User: The target is an ESAT-6-like protein from Nocardia: MLYNSNTISGLISELEGYHRTITTERENAQTAATQLINQAWQSGDDGGASAAFHQKHNKLIEDLDGLLLTLSKGITHVNDAVTKAKSTDTKVAGDFTW
The starting design is a 91-residue minibinder: QSEAERAEELAEKAVESYFNLFKPIVKARPTIKRMIKDEESSKADDEEKEYAYKILKEFAEKSDPMEHPIATLKSAMAEIRDALKEEKKSQ

Co-folded model of the target and the binder:
């Protein structure tokens, strides 16, 4: 509800904000990890430690991308459910009276 | 030794970035819990509502082990530092 943040609309907005923040920080993490990997390669460590970090980073990003997709789908389906509920009720005239 | 120190500095930046990444993931979980608890006031069709909440529950469950990725990355950083020291000393 508009007078508290626990309304469905307000909660959707919170999740959308988190999704945007996670997306931005994912790119930051990818950049930071790439810099570390490049540094280790330029330093001549092509062995197990830099490869292990690379694999752990890639696994994290893969899992994170799955999480982001799941969150995006959840937000989309909640939005669709709310929109359909509004359309099924006779509320449509209140939103579009032109 | 600037190589091992530079690698540790870059790894610390990566860990910080991962921490800042997971912070909003952790914060999303209580928002999802409130949304599910508020489902009784929702006018959405039960089927569509239940499907949407099933997806959001999946997100909450998959994000639950948030601390493991950070600990794993810290461990990997230490391994890189140790490997650079060992490479220089052993050979």
């Amino acid at each position: 509800m508009l007078y508290n943040s626990n309304t469905i609309s307000g909660l959707i907005s919170e999740l959308e904000g988190y999704h945007r923040t996670i997306t931005t920080e994912r790119e930051n993490a990818q950049t930071a990890a790439t810099q570390l990997i490049n540094q280790a390669w330029q330093s001549g460590d092509d062995g197990g430690a830099s490869a292990a970090f690379h694999q752990k980073h890639n696994k994290l990003i893969e899992d994170l991308d799955g999480l982001l997709l799941t969150l995006s789908k959840g937000i989309t389906h909640v939005n669709d459910a709310v929109t359909k509920a509004k359309s099924t009720d006779t509320k449509v005239a209140g939103d579009f009276t032109w | 030794q600037s190589e091992a120190e530079r690698a540790e500095e870059l790894a610390e930046k990566a860990v910080e970035s991962y921490f800042n990444l997971f912070k909003p993931i952790v914060k999303a979980r209580p928002t999802i819990k409130r949304m599910i608890k508020d489902e009784e006031s929702s006018k959405a069709d039960d089927e569509e509502k239940e499907y949407a909440y099933k997806i959001l529950k999946e997100f909450a469950e998959k994000s639950d082990p948030m601390e493991h990725p950070i600990a794993t990355l810290k461990s990997a950083m230490a391994e890189i530092r140790d490997a650079l020291k060992e490479e220089k000393k052993s050979q």
Where do they meet?

Model: The binder's three helices cover a long, mostly helical and largely hydrophobic surface. Helix 1 runs past target L36, A29, I22, Y18 and L15, helix 2 follows the target from L67 to A81, and helix 3 lies against target F53, K56 and L60. Polar links join binder R34 to target E14, binder E48 to target K84, and binder Y18 to target H57.

All structures and outcomes here are computed rather than measured, with each effect judged by comparing predicted interfaces. The baseline for each mutant is the best design so far.

User: What does A11→P do in binder helix 1?

Model: It ranks worse than the start. Proline sits closer to target L36 than alanine does, but binder E3 and R6 lose target S43 and Q39. Proline lacks the backbone hydrogen that a helix uses for bonding, so it may distort this end.

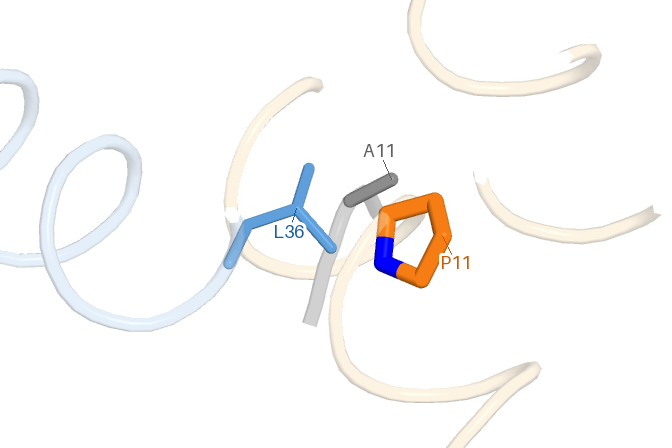
A11→P beside target L36, with the old side chain gray, the new one orange and target residues blue. The close-ups each come from a single predicted structure, whose polar contacts are dashed; the text counts only contacts that most of the models share.

User: What about A14→F in helix 1 with K43→R in the following loop?

Model: Predicted binding is reduced. Binder A14 only grazes target A32, whereas phenylalanine reaches target A32, A33 and F53. Position 43 stays peripheral, and binder E3 loses target S43. The ring may be too bulky for closely spaced helices, though neither mutation is tested alone.

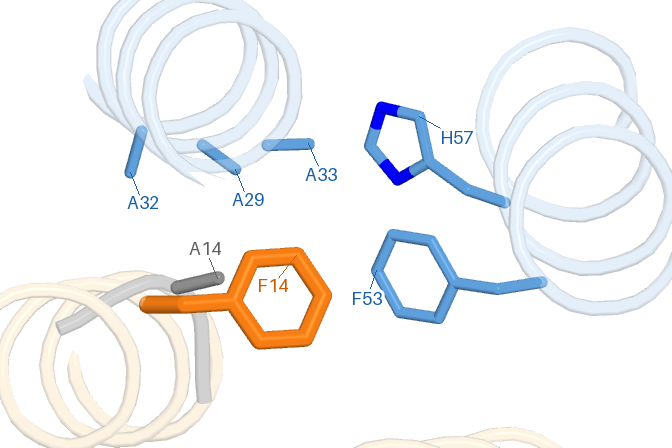
A14→F with target A29, A32, A33, F53 and H57.

User: And A7→M, early in helix 1?

Model: This mutant is predicted to bind better and becomes the baseline. Alanine hardly reaches target L36 and Q39, while methionine rests against both and target A40. Binder L84 also gains target G44. The long, flexible, nonpolar side chain probably fills space that alanine leaves empty.

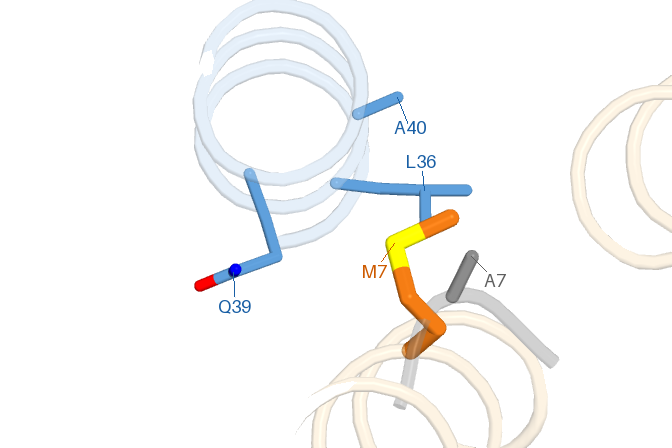
A7→M with target L36, Q39 and A40.

User: How do A28→F in helix 1 and Y51→T in helix 2 fare?

Model: Together they are expected to hurt. Binder A28 nestles against target Y18, but phenylalanine gives that up and only brushes target E14. Binder K27 also loses target Y18, and binder T31 loses its hydrogen bond to target E14. Threonine at 51 keeps the contact with target H77. Crowding at 28 is thus a plausible cause, though not an isolated one.

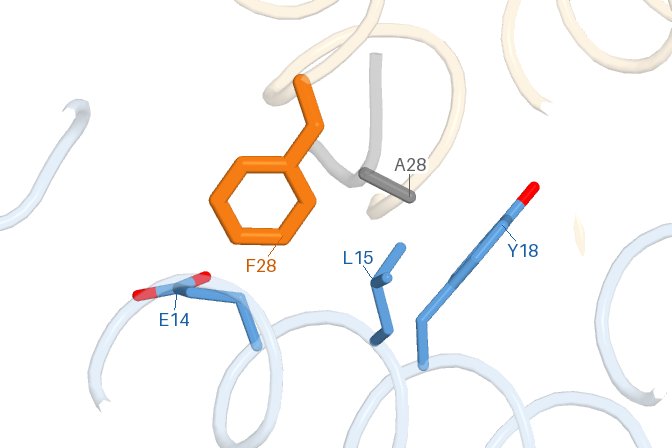
A28→F with target E14, L15 and Y18.

User: What happens with L21→K in helix 1 and H68→S in the loop before helix 3?

Model: The mutant ranks far worse. In the baseline, binder L21 lies among target I22, E25, R26 and L64, while binder H68 has no consistent partner. The mutant cannot be placed reliably on the target, so its contacts are unknown. Partly burying a charge where leucine sits could be costly, but the loop mutation may contribute.

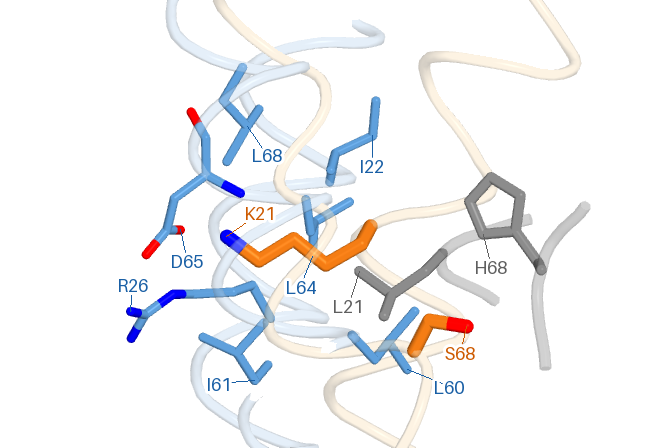
L21→K and H68→S, laid onto the earlier design's pose, with target I22, R26, L60 and L64 among the residues drawn.

User: What about I32→A in helix 1 with E48→K in helix 2?

Model: This pair is predicted to be damaging. Binder I32 leans on target L15, which alanine scarcely reaches. Binder E48 meets target A81, whereas lysine finds no lasting partner. Lost hydrophobic contact and a positive charge near target K84 could both matter.

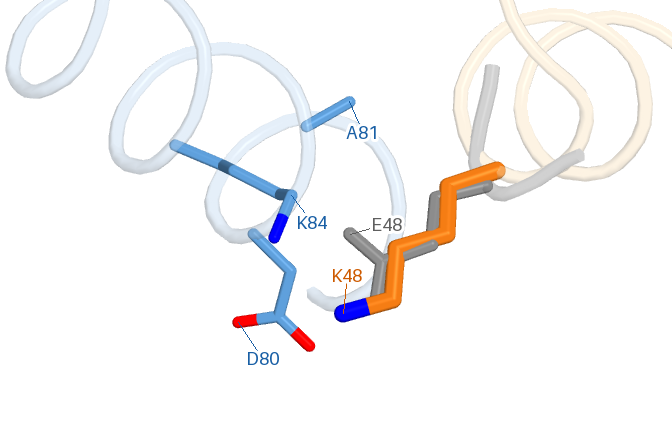
E48→K with target D80, A81 and K84.

User: And two tyrosines, K43→Y in the loop and L84→Y in helix 3?

Model: Predicted binding is essentially unchanged, so the baseline stays. Position 43 goes from no regular contact to touching target I8, A81 and V82. Position 84 keeps target S43 but loses G44 and D46. The gains and losses may offset each other.

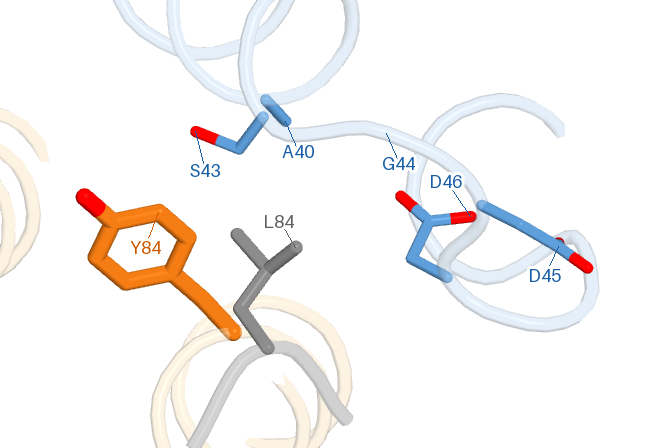
L84→Y with target A40, S43, G44, D45 and D46.

User: What do D38→S in helix 1 and Y53→F in helix 2 do?

Model: They are expected to help, and both join M7 in the baseline. Binder Y53 has no stable target contact, but phenylalanine there meets target V78. Dropping the hydroxyl may let the ring settle against this nonpolar side chain. Neither residue at 38 engages the target consistently, although an indirect contribution remains possible.

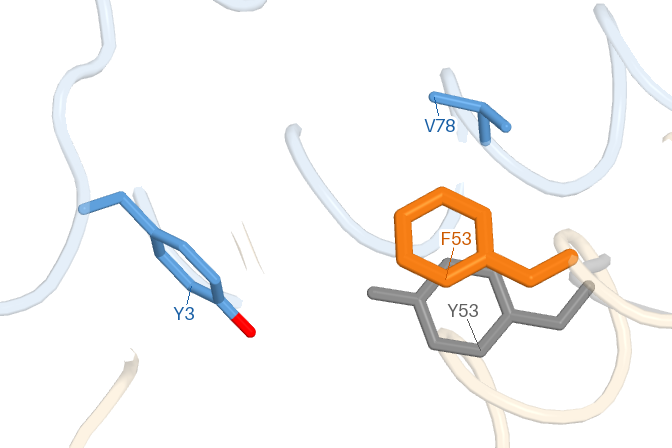
Y53→F with target Y3 and V78.

User: How about E3→Y in helix 1 with M77→I in helix 3?

Model: The mutant ranks about the same and is not kept. Binder E3 contacts target S43, while tyrosine only skims target Q39 and S43. Isoleucine at 77 touches target L36 and F53 just as methionine does, suggesting that either hydrophobic shape serves.

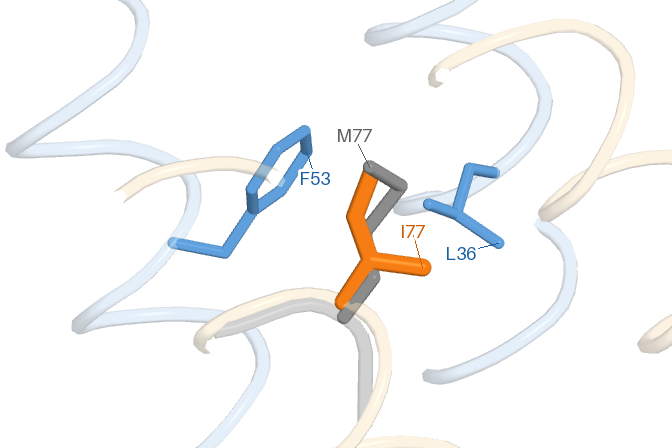
M77→I with target L36 and F53.

User: What does M35→Y do, late in helix 1?

Model: It is predicted to be tolerated, without displacing the baseline. Methionine touches target I8, L11, I12 and V78, and tyrosine retains I8 and V78. Meanwhile, the salt bridge to target K84 passes from binder E48 to D46, and binder E39 gains target I8. These adjustments may compensate for the lost contacts.

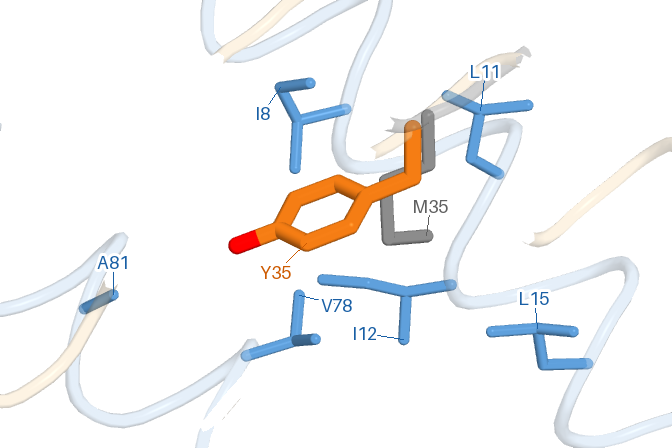
M35→Y with target I8, L11, I12, L15, V78 and A81.

User: And I55→V in helix 2 with T72→D in helix 3?

Model: There is no clear change in predicted binding, and neither is carried forward. The shorter valine keeps target T70, K73 and G74 but loses H77. Binder T72 rests on target K56, whereas aspartate only grazes it and forms no salt bridge despite the opposite charges.

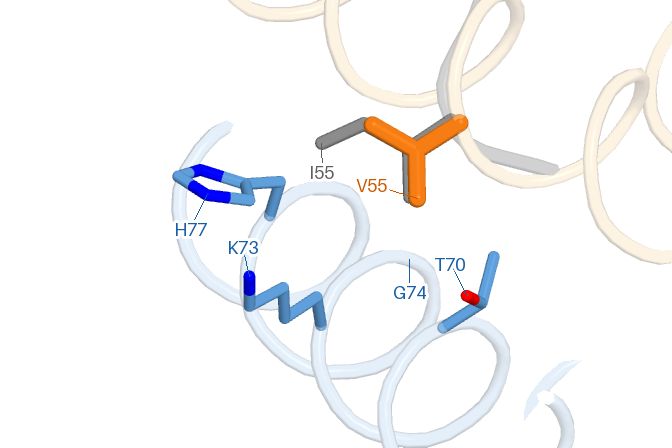
I55→V with target T70, K73, G74 and H77.

User: What about L10→A in helix 1 with I55→M?

Model: This mutant ranks level with the baseline, which stays. Alanine keeps leucine's contacts with target Q35 and L36 but loses Q39. Methionine, like valine, holds target T70, K73 and G74 without H77. New hydrogen bonds from binder S17 and N20 to target E25 may balance the losses.

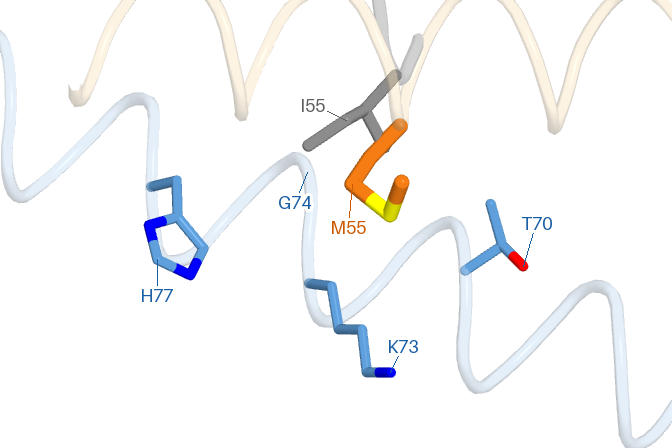
I55→M with target T70, K73, G74 and H77.

User: How do N20→D in helix 1 and L56→F in helix 2 fare?

Model: The mutant is predicted to bind worse. Binder N20 lies against target E25, so aspartate brings two negative charges together. Phenylalanine keeps leucine's contacts with target L15 and G74 and adds V78, but binder A52 loses target H77. Repulsion, crowding by the ring, or both could be responsible.

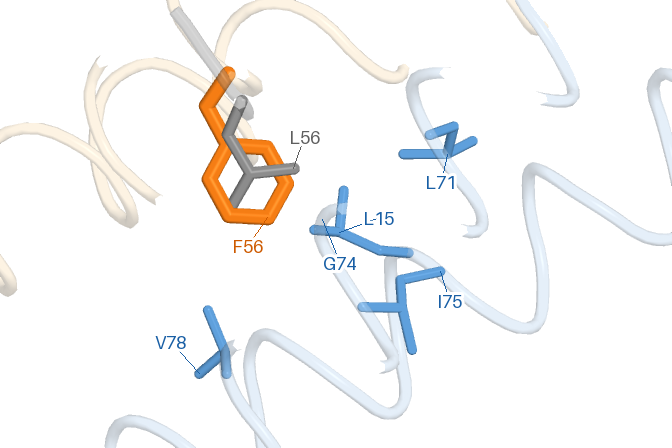
L56→F with target L15, L71, G74, I75 and V78.

User: And E39→I in helix 1 with A83→E in helix 3?

Model: Predicted binding is about unchanged, so neither is kept. Position 39 trades a faint contact with target Y3 for one with target V78. Binder A83 brushes target D45 and A49, while glutamate has no regular partner. Both positions seem marginal in this baseline.

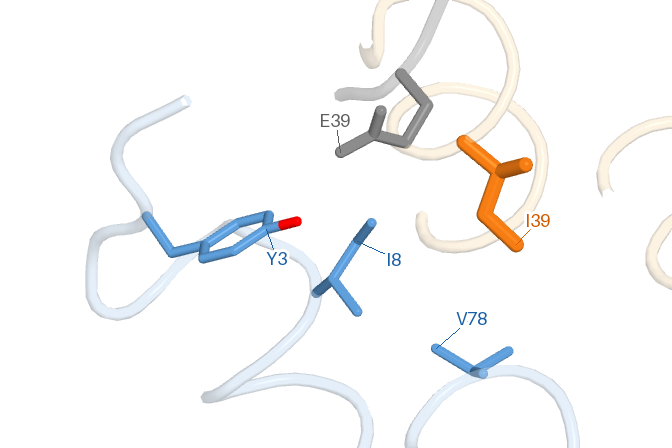
E39→I with target Y3, I8 and V78.

User: What happens with P24→A in helix 1 and A76→F in helix 3?

Model: Predicted binding is improved, and both enter the baseline. Binder A76 touches only target F53, while phenylalanine spreads across target F53, K56, H57 and L60, a patch whose rings and aliphatic chains suit an aromatic partner. At 24, alanine keeps target I22 and gives up target Y18 and T21, but replacing proline may make the helix more regular. Binder R6 also gains a hydrogen bond to target Q39. The credit cannot be divided between the two mutations.

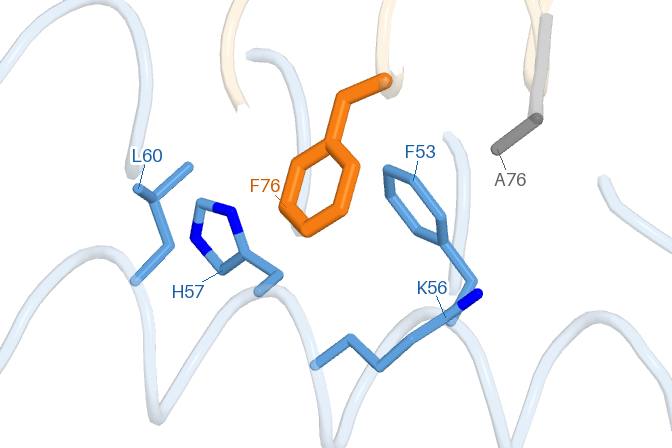
A76→F, with the old binder laid onto the new pose, beside target F53, K56, H57 and L60.

User: What about L21→Q with L56→N?

Model: That combination ranks worse. Binder L21 now contacts target E25 and R26, and glutamine adds target I22 and L64 plus a hydrogen bond to the E25 backbone. Asparagine at 56 loses leucine's hold on target G74 and V78, the binder shifts position, and binder I32 leaves target L15. Both mutations put polar amides near hydrophobic surface, which may be unfavorable.

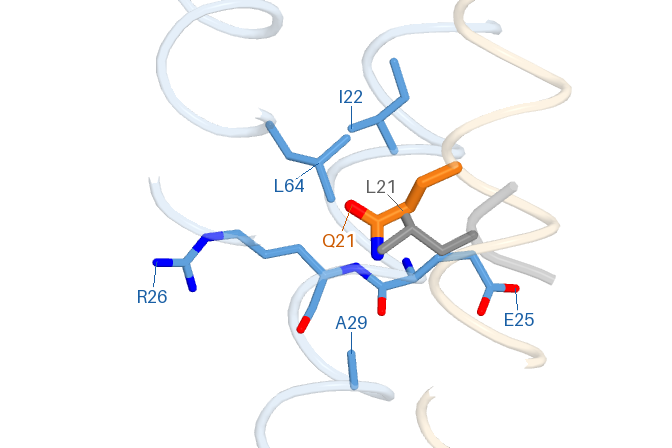
L21→Q with target I22, E25, R26, A29 and L64.

User: And L21→Q alone?

Model: It too is expected to hurt, even with binder L56 intact. Glutamine again adds target I22 and L64 to E25 and R26, but binder A14 loses target A32, binder Y18 loses target F53, and binder H68 loses a hydrogen bond to target D63. The extra contacts probably fail to repay the cost of taking an amide out of water, which also fits the result of the lysine mutant.

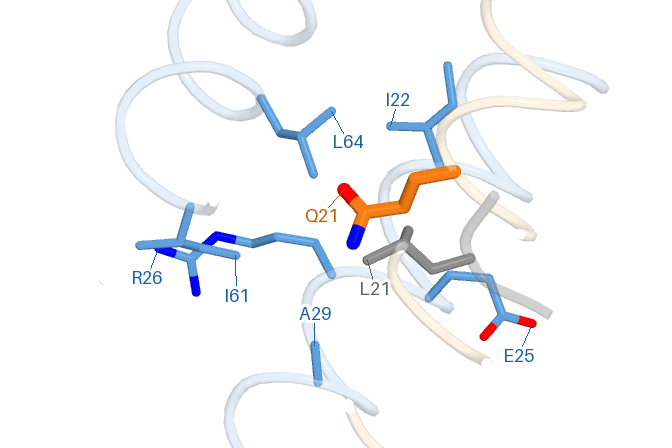
L21→Q with target I22, E25, R26, A29, I61 and L64.

User: Which design is best overall?

Model: The one carrying A7→M, P24→A, D38→S, Y53→F and A76→F, which ranks far better than the start and has a confidently predicted interface.

Its sequence is: QSEAERMEELAEKAVESYFNLFKAIVKARPTIKRMIKSEESSKADDEEKEYAFKILKEFAEKSDPMEHPIATLKSFMAEIRDALKEEKKSQ

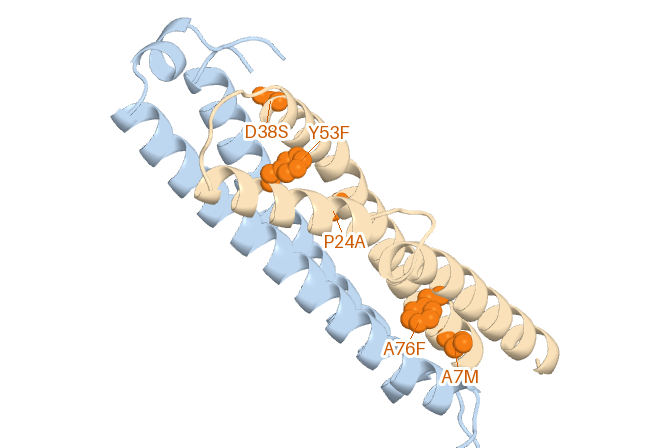
The final complex, with the target pale blue, the binder pale orange and side chains that differ from the start as orange spheres.

User: So what does this target want from a binder?

Model: The predictions favor hydrophobic side chains sized to the available space. Binder M7 covers target L36, A40 and W41, and is the only gain traced to a single mutation. Phenylalanine at 76, against target F53 and L60, is favored together with alanine at 24. Phenylalanine at 53 is favored together with serine at 38, although its contact with target V78 does not persist in the final model.

Binder L21, I32, M35, L56, F59 and I80 supply much of the remaining nonpolar contact, with the clearest evidence for keeping leucine at 21. Around them, binder Y18 hydrogen-bonds to target H57, and binder R34, D46 and E79 pair with target E14, K84 and K56, respectively. Binder positions 35, 55 and 77 accept other hydrophobic shapes.

The predictions disfavor proline at binder position 11 and a polar replacement at 21. Less certainly, because these come from paired mutations, they argue against large rings at 14 and 28, a smaller residue at 32, a ring or amide at 56, and charges at 20 or 48 that match nearby target charges. Added contacts alone are not enough, since several mutants gain them and are still predicted to bind worse.